Designing a minibinder against a Pseudomonas Knr4/Smi1-like protein

The most distinctive residue of this site was a glycine, the first of three in a row on a target loop. With no side chains in the way, such a loop leaves its backbone open to a partner. The target was a Knr4/Smi1-like domain-containing protein from Pseudomonas, and the binder was a 64-residue miniprotein. All structures and binding outcomes described here were computed, not measured.

Target sequence: MPVIHRKGLQQADLELLASEIDRVLPADYKEFLMSMNGFYIGAPDYVVLPLPAADGVIISVDRFFGRLPDEACNDIVAFNQEFSGELDFLPQAIIIGEDGGGNPYVILQGSEEVVAGVYYWDRTHLHASDKLKSPCIAEMNECGNLFFMASGFFQFYDKIISVLKGAPQFIEEA

Starting binder sequence: GLISALEFKKALKTLNYEEFEKAFKKRFEKFFKENPGMPEELRAFDERAYVNILERFKRLDAKK

Predicted structure:
Amino acid sequence: MPVIHRKGLQQADLELLASEIDRVLPADYKEFLMSMNGFYIGAPDYVVLPLPAADGVIISVDRFFGRLPDEACNDIVAFNQEFSGELDFLPQAIIIGEDGGGNPYVILQGSEEVVAGVYYWDRTHLHASDKLKSPCIAEMNECGNLFFMASGFFQFYDKIISVLKGAPQFIEEA
Amino acid sequence: GLISALEFKKALKTLNYEEFEKAFKKRFEKFFKENPGMPEELRAFDERAYVNILERFKRLDAKK
Repeated sequence: MPVIHRKGLQQADLELLASEIDRVLPADYKEFLMSMNGFYIGAPDYVVLPLPAADGVIISVDRFFGRLPDEACNDIVAFNQEFSGELDFLPQAIIIGEDGGGNPYVILQGSEEVVAGVYYWDRTHLHASDKLKSPCIAEMNECGNLFFMASGFFQFYDKIISVLKGAPQFIEEA
Repeated sequence: GLISALEFKKALKTLNYEEFEKAFKKRFEKFFKENPGMPEELRAFDERAYVNILERFKRLDAKK
């Protein structure tokens, strides 16, 4: 199963990235970026995951962003600068990737009211839910509900790898 | 993928609903032509996403 990624970031690149988005990057997410600087699954393969909050519902994973200033639709900085303001009611949101339909994946750093982890941000309102259960988070200003996916980036990454039909083959894109 | 959130937001700034619907329908049709082996559950997901993206755009365009 081809996992296509970009050349990993160096420590200095991570420090610049954290400053550019005004966030503290989790250690596991930093390790990911140093290894892969974003990734996607090569066609014709695909990634679908069950949505934990809704039995029988699946969601897609299209890609994880990297620090890619020349590719706005794949760039951590572009997405966080554009969309983090919609999540200002949440603790230190970091937008890290997207499904195929314009719904991002987000790291939340946690607070007394918010469980830290990776969330699916349903900006297109694909999954109506009148009664959200903790740790899922109700929207503000119709921004889209956030559905809990995993307790941390590596746990979410492992879910993605576990649904591949074969061993991952990591291919660095030139 | 059908569309990114950045592409959606850029389209909302430059297009009305009728222009977006026309362009997005072509994009949706091209997407399925280029992905003929797509599993039925993923196709169903993408068809739902298509409808919801149009409705979301229409609602936001009306608020301009």

In the starting model, the backbone of binder Leu2 and Ile3 hydrogen bonded to the glycine loop, target Gly100 to Gly102. On the binder's first helix, Ala5 and Leu6 lay against target Phe83, and Lys9 formed salt bridges with target Glu82 and Glu86. The binder's third helix ran from target Tyr46, past a strand carrying Ile59 and Ser60, to the loops around Thr124 and Glu142. Each mutant was made from the best design so far and compared with it.

The first mutant changed alanine 5 to lysine, and computed binding went down sharply. Ala5 had rested against target Phe83 and Gly102, with its backbone hydrogen bonded to target Glu98. With lysine, the binder could not be placed reliably, so there were no new contacts to read. A long, charged side chain probably did not fit where a methyl group had been, and alanine stayed.

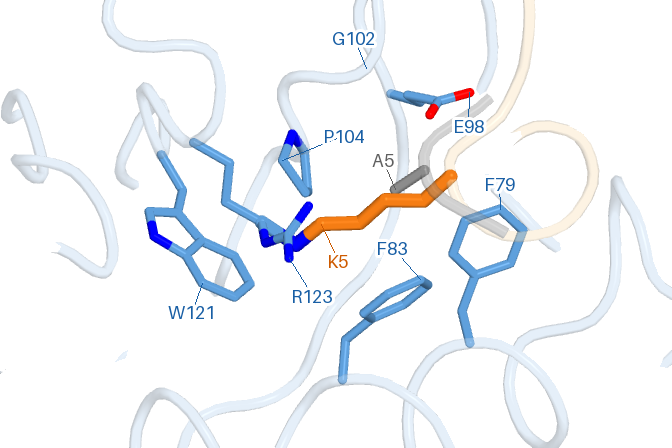
Alanine 5 to lysine, with the old side chain in gray, the new one in orange and target residues, including Phe83, Glu98 and Gly102, in blue. Throughout, dashed lines are the polar contacts of just the one model drawn; the discussion ignores those that don't recur across predictions.

Mutating phenylalanine 45 to tryptophan gave a better predicted binder. On the third helix, Phe45 had touched target Ile59, Ser60, Asp99 and Leu126. Tryptophan kept all but Ile59 and also reached target Ile58 and Gly100, while binder Asn52 lost its hydrogen bond to the backbone of target His125. The larger ring may have bridged the strand and the glycine loop more fully, at least in this version of the binder. This became the best design so far.

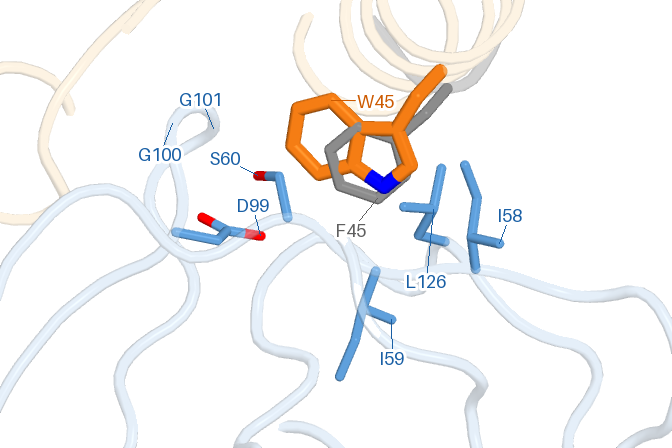
Phenylalanine 45 to tryptophan, with target Ile58, Ser60, Asp99, Gly100 and Leu126.

Changing arginine 56 to alanine left computed binding about the same. Further along the third helix, Arg56 had hydrogen bonded to the backbone of target Arg123 and Glu142 and leaned on Thr124. Alanine kept only the Thr124 contact. Binder Ile53 slipped off that threonine, and binder Arg59 gained a hydrogen bond to target His125. Either the new bond compensated, or the old ones had been worth little in competition with water. The mutation was not kept.

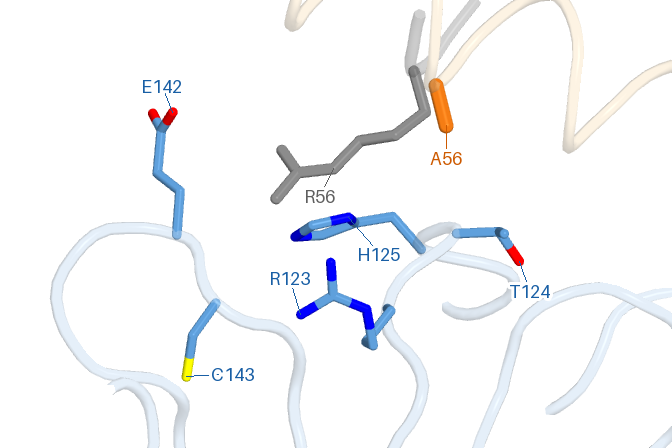
Arginine 56 to alanine, with target Arg123, Thr124 and Glu142.

Leucine 42 to isoleucine was predicted to be harmless but no help. Leu42, early in the third helix, had lain against target Tyr46. Its isomer held that contact and added target Val48, while binder Ile3 lost touch with target Gly101. The two hydrophobic shapes seemed to serve this patch equally well, and leucine stayed.

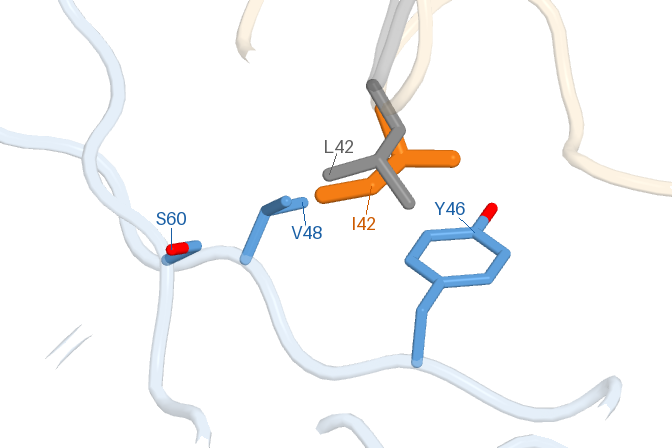
Leucine 42 to isoleucine, with target Tyr46, Val48 and Ser60.

The next mutant combined leucine 42 to tryptophan, asparagine 52 to methionine and isoleucine 53 to asparagine, and its computed binding was essentially unchanged. Trp42 added target Val48 to the Tyr46 contact, and Met52 extended from target Leu126 to Thr124 and His125. Asn53 traded packing against target Gly101 and Thr124 for a hydrogen bond to the Gly101 backbone. Meanwhile, binder Pro39 left target Tyr46, and binder Arg56 lost its bond to target Glu142 and sat near the like charge of Arg123. Gains and losses may have cancelled, and none of the mutations was carried forward.

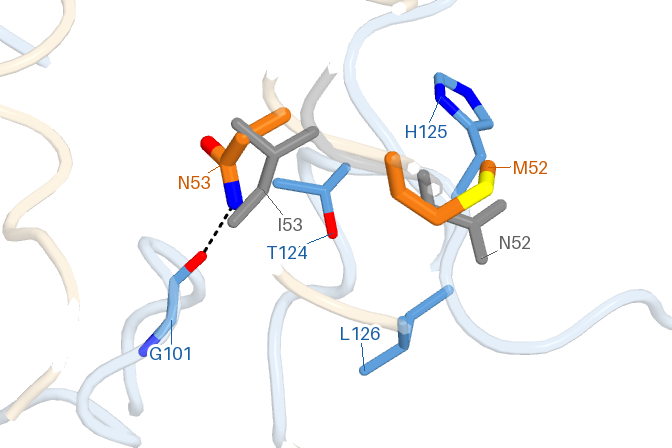
Asparagine 52 to methionine and isoleucine 53 to asparagine, with target Gly101, Thr124, His125 and Leu126.

With glutamate 7 to tyrosine, computed binding held level. Glu7, on the first helix, had touched target Cys73, whereas tyrosine found no lasting partner. Small shifts elsewhere went both ways, with binder Met38 reaching target Tyr46 and binder Trp45 leaving target Ser60. Position 7 appeared to contribute little, and it remained glutamate.

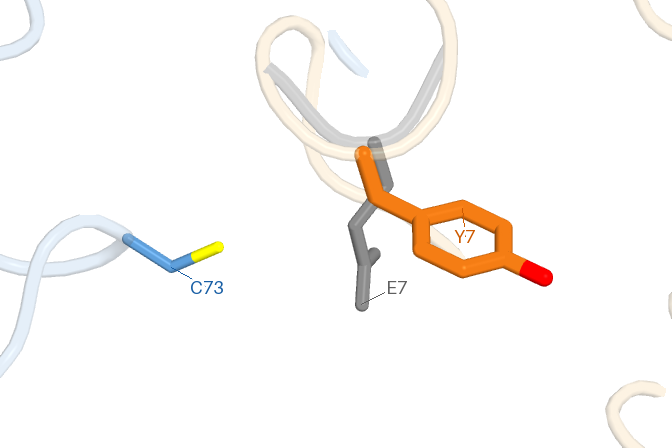
Glutamate 7 to tyrosine, with target Cys73.

Glutamate 41 to arginine made neither a better nor a poorer predicted binder. From the third helix, Glu41 had hydrogen bonded to target Tyr46 and rested on Ile58. Arginine lost the bond but kept the Ile58 contact, plausibly through the hydrocarbon stretch that both side chains have. That suggested little preference for charge here, and the mutation was set aside.

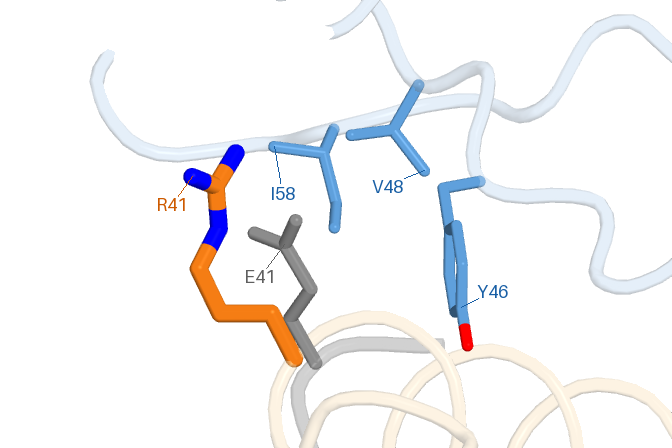
Glutamate 41 to arginine, with target Tyr46, Val48 and Ile58.

Serine 4 to tyrosine was predicted to be very harmful. Just ahead of the first helix, Ser4 had only grazed target Arg63, Cys73, Phe79, Glu98 and Gly102. The mutant gave no trustworthy bound arrangement. Light contact on many sides can signal a confined space, and a tyrosine ring was probably too large for this one. Serine was retained.

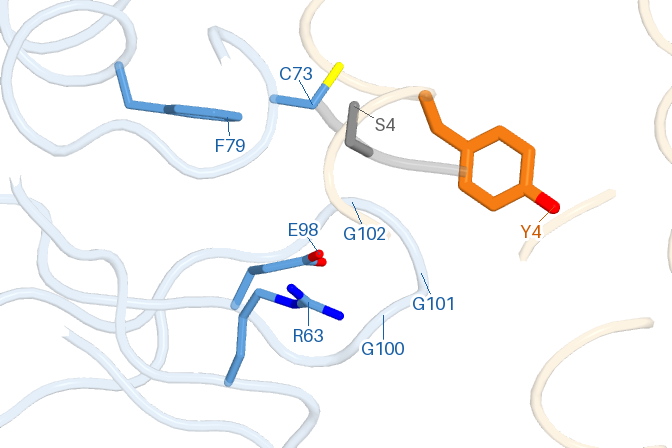
Serine 4 to tyrosine, with target Arg63, Cys73, Phe79, Glu98 and Gly102.

Serine 4 to valine, proline 39 to alanine and leucine 42 to valine together gave a far poorer predicted binder. Ser4 had sat beside the glycine loop, while Pro39, in a binder loop, and Leu42 had shared target Tyr46. No reliable complex emerged, and the mutant was dropped. Crowding by a branched side chain at position 4 would agree with the tyrosine result, but thinner packing on target Tyr46 or a more flexible binder loop could also have contributed.

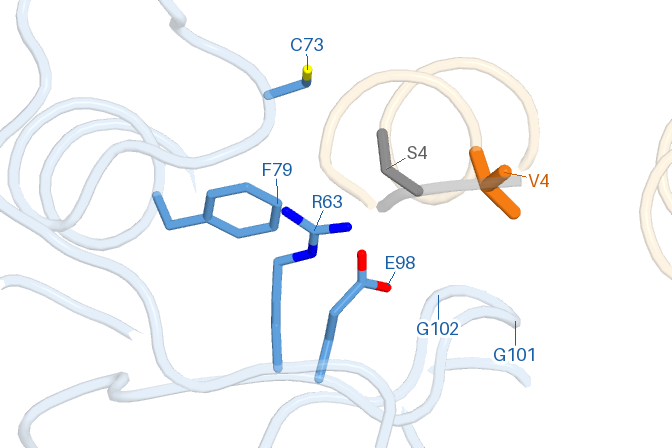
Serine 4 to valine, with target Arg63, Cys73, Phe79 and Glu98.

After the mutation of isoleucine 3 to valine, computed binding went down. Valine preserved the backbone hydrogen bonds to target Gly100 and Gly102 but, one carbon smaller, no longer lay against Gly101. The third helix also lost contacts, from Ile53 to target Thr124 and from Arg56 and Lys63 to target Glu142. Several of these contacts, including the one with Gly101, had vanished harmlessly in other mutants, so no single loss clearly explained the drop. Isoleucine stayed.

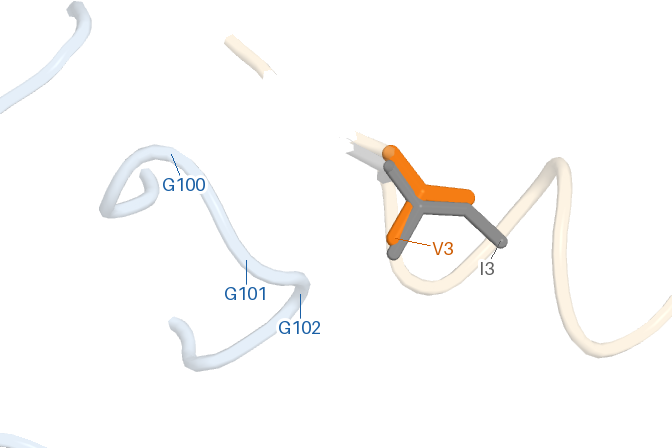
Isoleucine 3 to valine, with target Gly100, Gly101 and Gly102.

A mutant carrying leucine 2 to threonine, glutamate 41 to methionine and arginine 59 to isoleucine sent computed binding far down. Position 2 gave up its backbone bond to target Gly100 and turned up at Thr124. Position 41 moved from target Tyr46 and Ile58 to Ala72, Ala78, Phe79 and Glu82, and position 59 lost its salt bridge to target Glu142. Such large moves implied that the whole binder had settled differently. No one mutation could be blamed, and all were discarded.

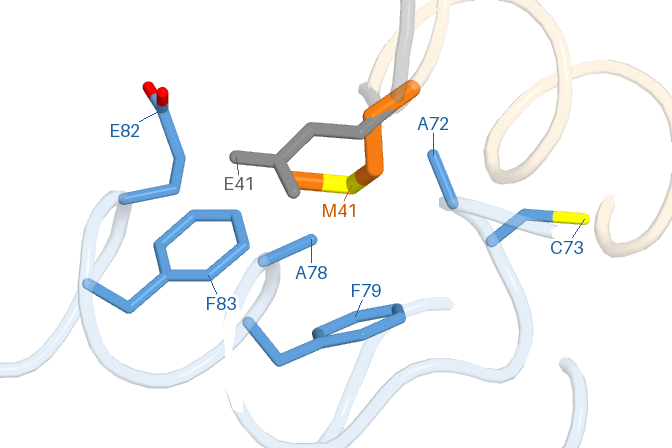
Glutamate 41 to methionine, with the old binder laid onto the new pose beside target Ala72, Ala78, Phe79 and Glu82.

A mutant carrying phenylalanine 28 to lysine, aspartate 46 to tyrosine and isoleucine 53 to valine sent computed binding up. Position 28, on the second helix, had no stable target contact before or after. Binder Asp46 had none either, but the new tyrosine lay against target Gly100, and neighbouring Trp45 gained target Gly101. Val53 only brushed target Gly101 and Thr124, where isoleucine had packed, and binder Arg59 lost its salt bridge to target Glu142. Better cover of the glycine loop was one possible cause, and a change within the binder's own fold was another. All three mutations went forward in the new best design so far.

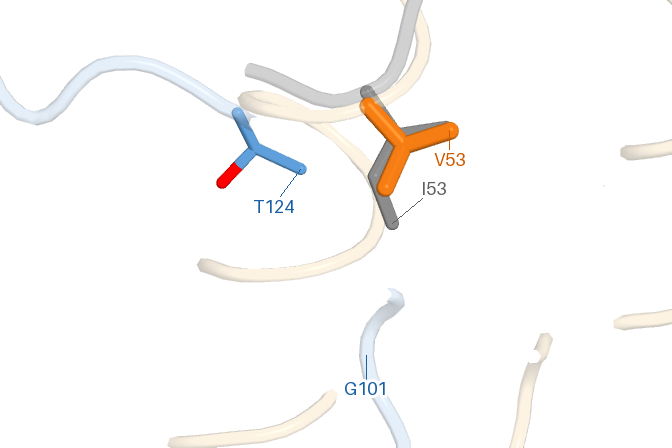
Isoleucine 53 to valine, with target Gly101 and Thr124.

Glycine 1 to alanine made no real difference to computed binding. The terminal glycine's backbone had hydrogen bonded to target Asp62, whereas alanine rested on target Gly100, and binder Arg59 picked up a bond to target His125. A chain end can probably exchange contacts at little cost. Glycine was kept.

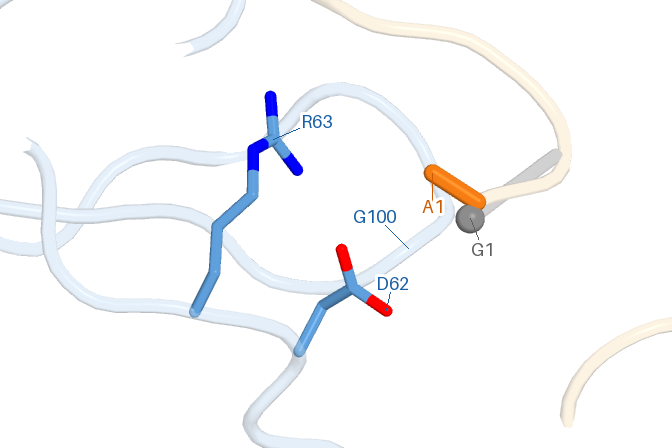
Glycine 1 to alanine, with target Asp62, Arg63 and Gly100.

The combination of arginine 48 to glutamine, alanine 49 to aspartate and arginine 56 to methionine was predicted to be harmless, with no gain. On the third helix, position 48 switched from target Gly56 to Leu126. Where Ala49 had skimmed target Gly101, aspartate fitted against Gly101, Thr124 and Leu126 and hydrogen bonded to the threonine. Met56 could not make arginine's bonds to the target backbone. Binder Tyr46 also left target Gly100, and binder Lys63 lost its salt bridge to target Glu142. This stretch seemed to accept quite different contacts, and the mutant was not adopted.

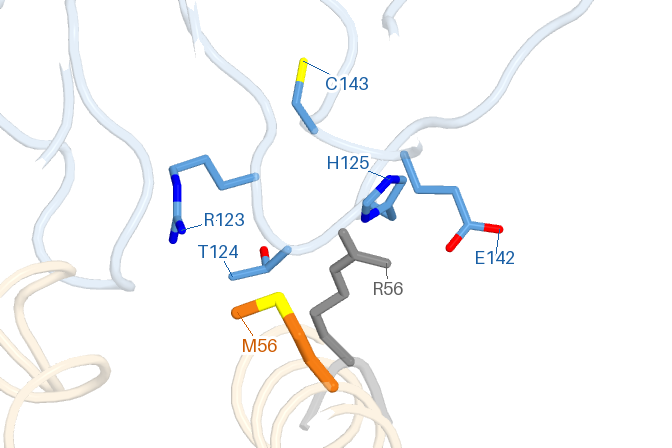
Arginine 56 to methionine, with target Arg123, Thr124, His125 and Glu142.

Alanine 5 to tryptophan, leucine 6 to valine and leucine 42 to valine produced a poorer predicted binder. Trp5 kept alanine's contacts and added target Arg123, and Val42 still touched target Tyr46. Val6 held target Cys73 and Phe79 but fell short of Ala72, Glu82 and Phe83, while binder Lys9 lost its packing on target Glu82 and its salt bridge to Glu86. Extra bulk at position 5, less reach at position 6, or both may have unseated the first helix. The mutant was dropped.

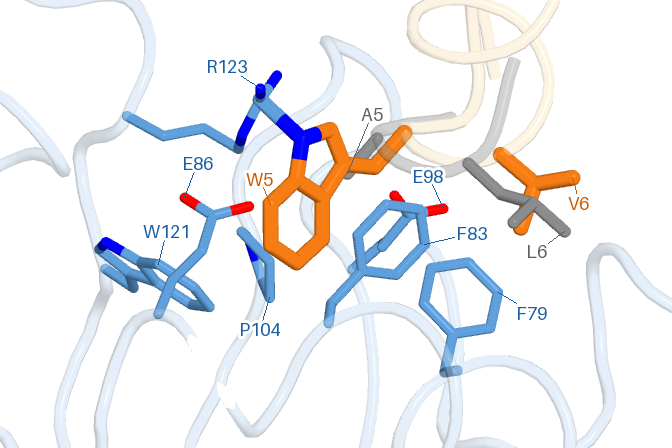
Alanine 5 to tryptophan and leucine 6 to valine, with target Phe79, Phe83, Glu86 and Arg123.

Leucine 12 to glycine, tryptophan 45 to phenylalanine and tyrosine 46 to histidine left computed binding roughly where it was. Position 12, on the first helix, had no lasting target contact in either form. Phe45 lost tryptophan's packing and backbone hydrogen bond at target Ile58 but kept Ile59, Ser60, Asp99 and Gly101, and His46 only just reached target Gly100. Tryptophan's earlier advantage may therefore have depended on its neighbours, or the other mutations may have offset its loss. The best design so far stood.

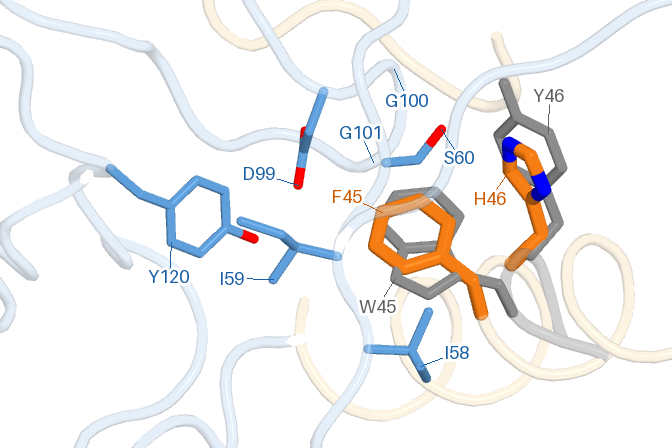
Tryptophan 45 to phenylalanine and tyrosine 46 to histidine, with target Ile58, Ile59, Ser60, Asp99 and Gly100.

Arginine 59 to glycine was predicted to be neutral. By this stage Arg59, late in the third helix, made only glancing contact with target His125, and glycine made none that lasted. There was apparently little to lose, and arginine remained.

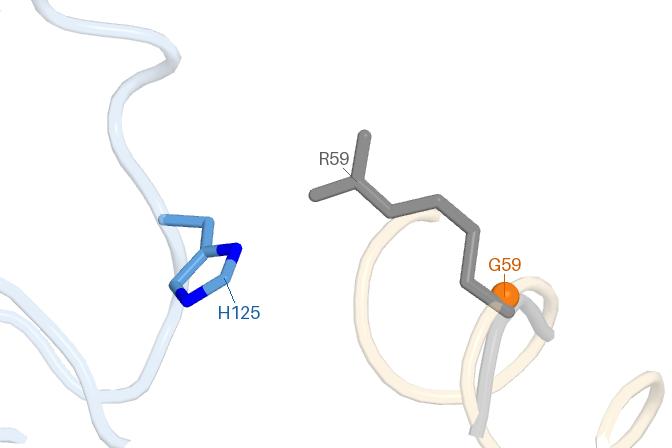
Arginine 59 to glycine, with target His125.

Together, alanine 5 to isoleucine, leucine 42 to phenylalanine and tyrosine 46 to phenylalanine were predicted to be very harmful. Ile5 added target Phe79, Asn103 and Pro104 to alanine's contacts, Phe42 added target Val48, and Phe46 lost target Gly100. Binder Leu6 and Glu7 both came away from target Cys73, and binder Lys9 lost its bond to the backbone of target Glu82. As in the Trp5 mutant, a larger residue at position 5 gained contacts while its neighbours lost theirs. That hinted at a wedge under the first helix, although the mutation was not tested alone. None of the three was kept.

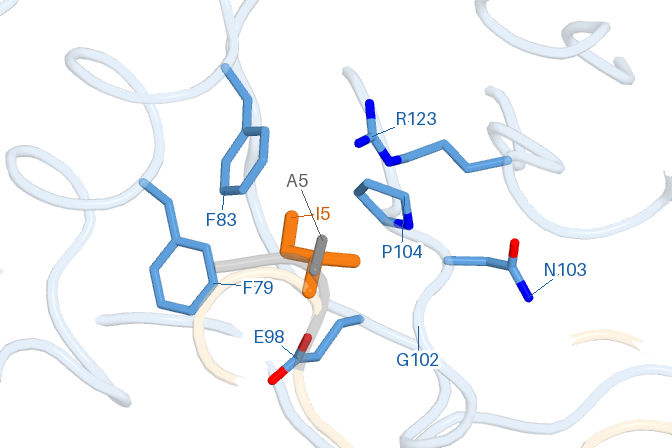
Alanine 5 to isoleucine, with target Phe79, Phe83, Gly102, Asn103 and Pro104.

With binder tyrosine 46 to asparagine, computed binding hardly moved. Asparagine lost the ring's contact with target Gly100, and binder Trp45 lost its hydrogen bond to the backbone of target Ile58. Neither interaction therefore seemed essential, which argued against crediting the tyrosine ring alone for the earlier triple mutant's gain. Tyrosine stayed.

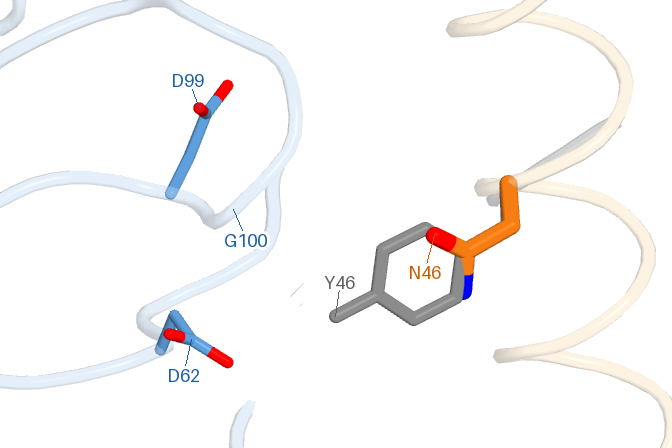
Binder tyrosine 46 to asparagine, with target Asp62, Asp99 and Gly100.

The best design overall carried phenylalanine 28 to lysine, phenylalanine 45 to tryptophan, aspartate 46 to tyrosine and isoleucine 53 to valine. It was a far better predicted binder than the starting design, and its interface was modelled with confidence.

Final binder sequence: GLISALEFKKALKTLNYEEFEKAFKKRKEKFFKENPGMPEELRAWYERAYVNVLERFKRLDAKK

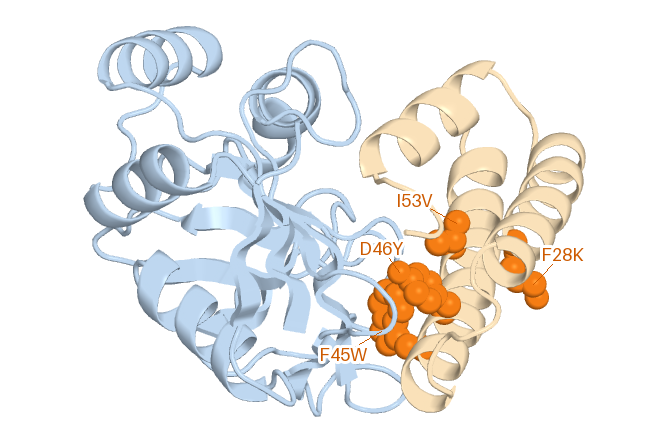
The whole final complex, with the target in pale blue, the binder in pale orange and the side chains that differ from the start as orange spheres.

Above all, the predictions favored a close fit of the binder's first few residues against the target's glycine loop and the helix bearing Phe79 and Phe83. That meant backbone pairing at binder positions 2 and 3, isoleucine over valine at 3, and small residues at 4 and 5, where every mutant that replaced serine or alanine lowered computed binding. Leu6 on the target's phenylalanines and Lys9 at its glutamates completed this patch, though neither was tested alone.

On the third helix, the predictions favored an aromatic residue at 45, between the target's Ile58 to Ser60 strand and Asp99, with tryptophan ahead in the only direct comparison. Position 42 accepted leucine, isoleucine or tryptophan against target Tyr46, while valine and phenylalanine appeared only in poorer combinations. Binder Lys28, Tyr46 and Val53 were favored as a set, and the charged residues at 7, 41, 56 and 59 could each be replaced at little predicted cost. The main things to avoid were bulk at positions 4 and 5, trimming Ile3, and new contacts that came at the expense of the first helix's fit.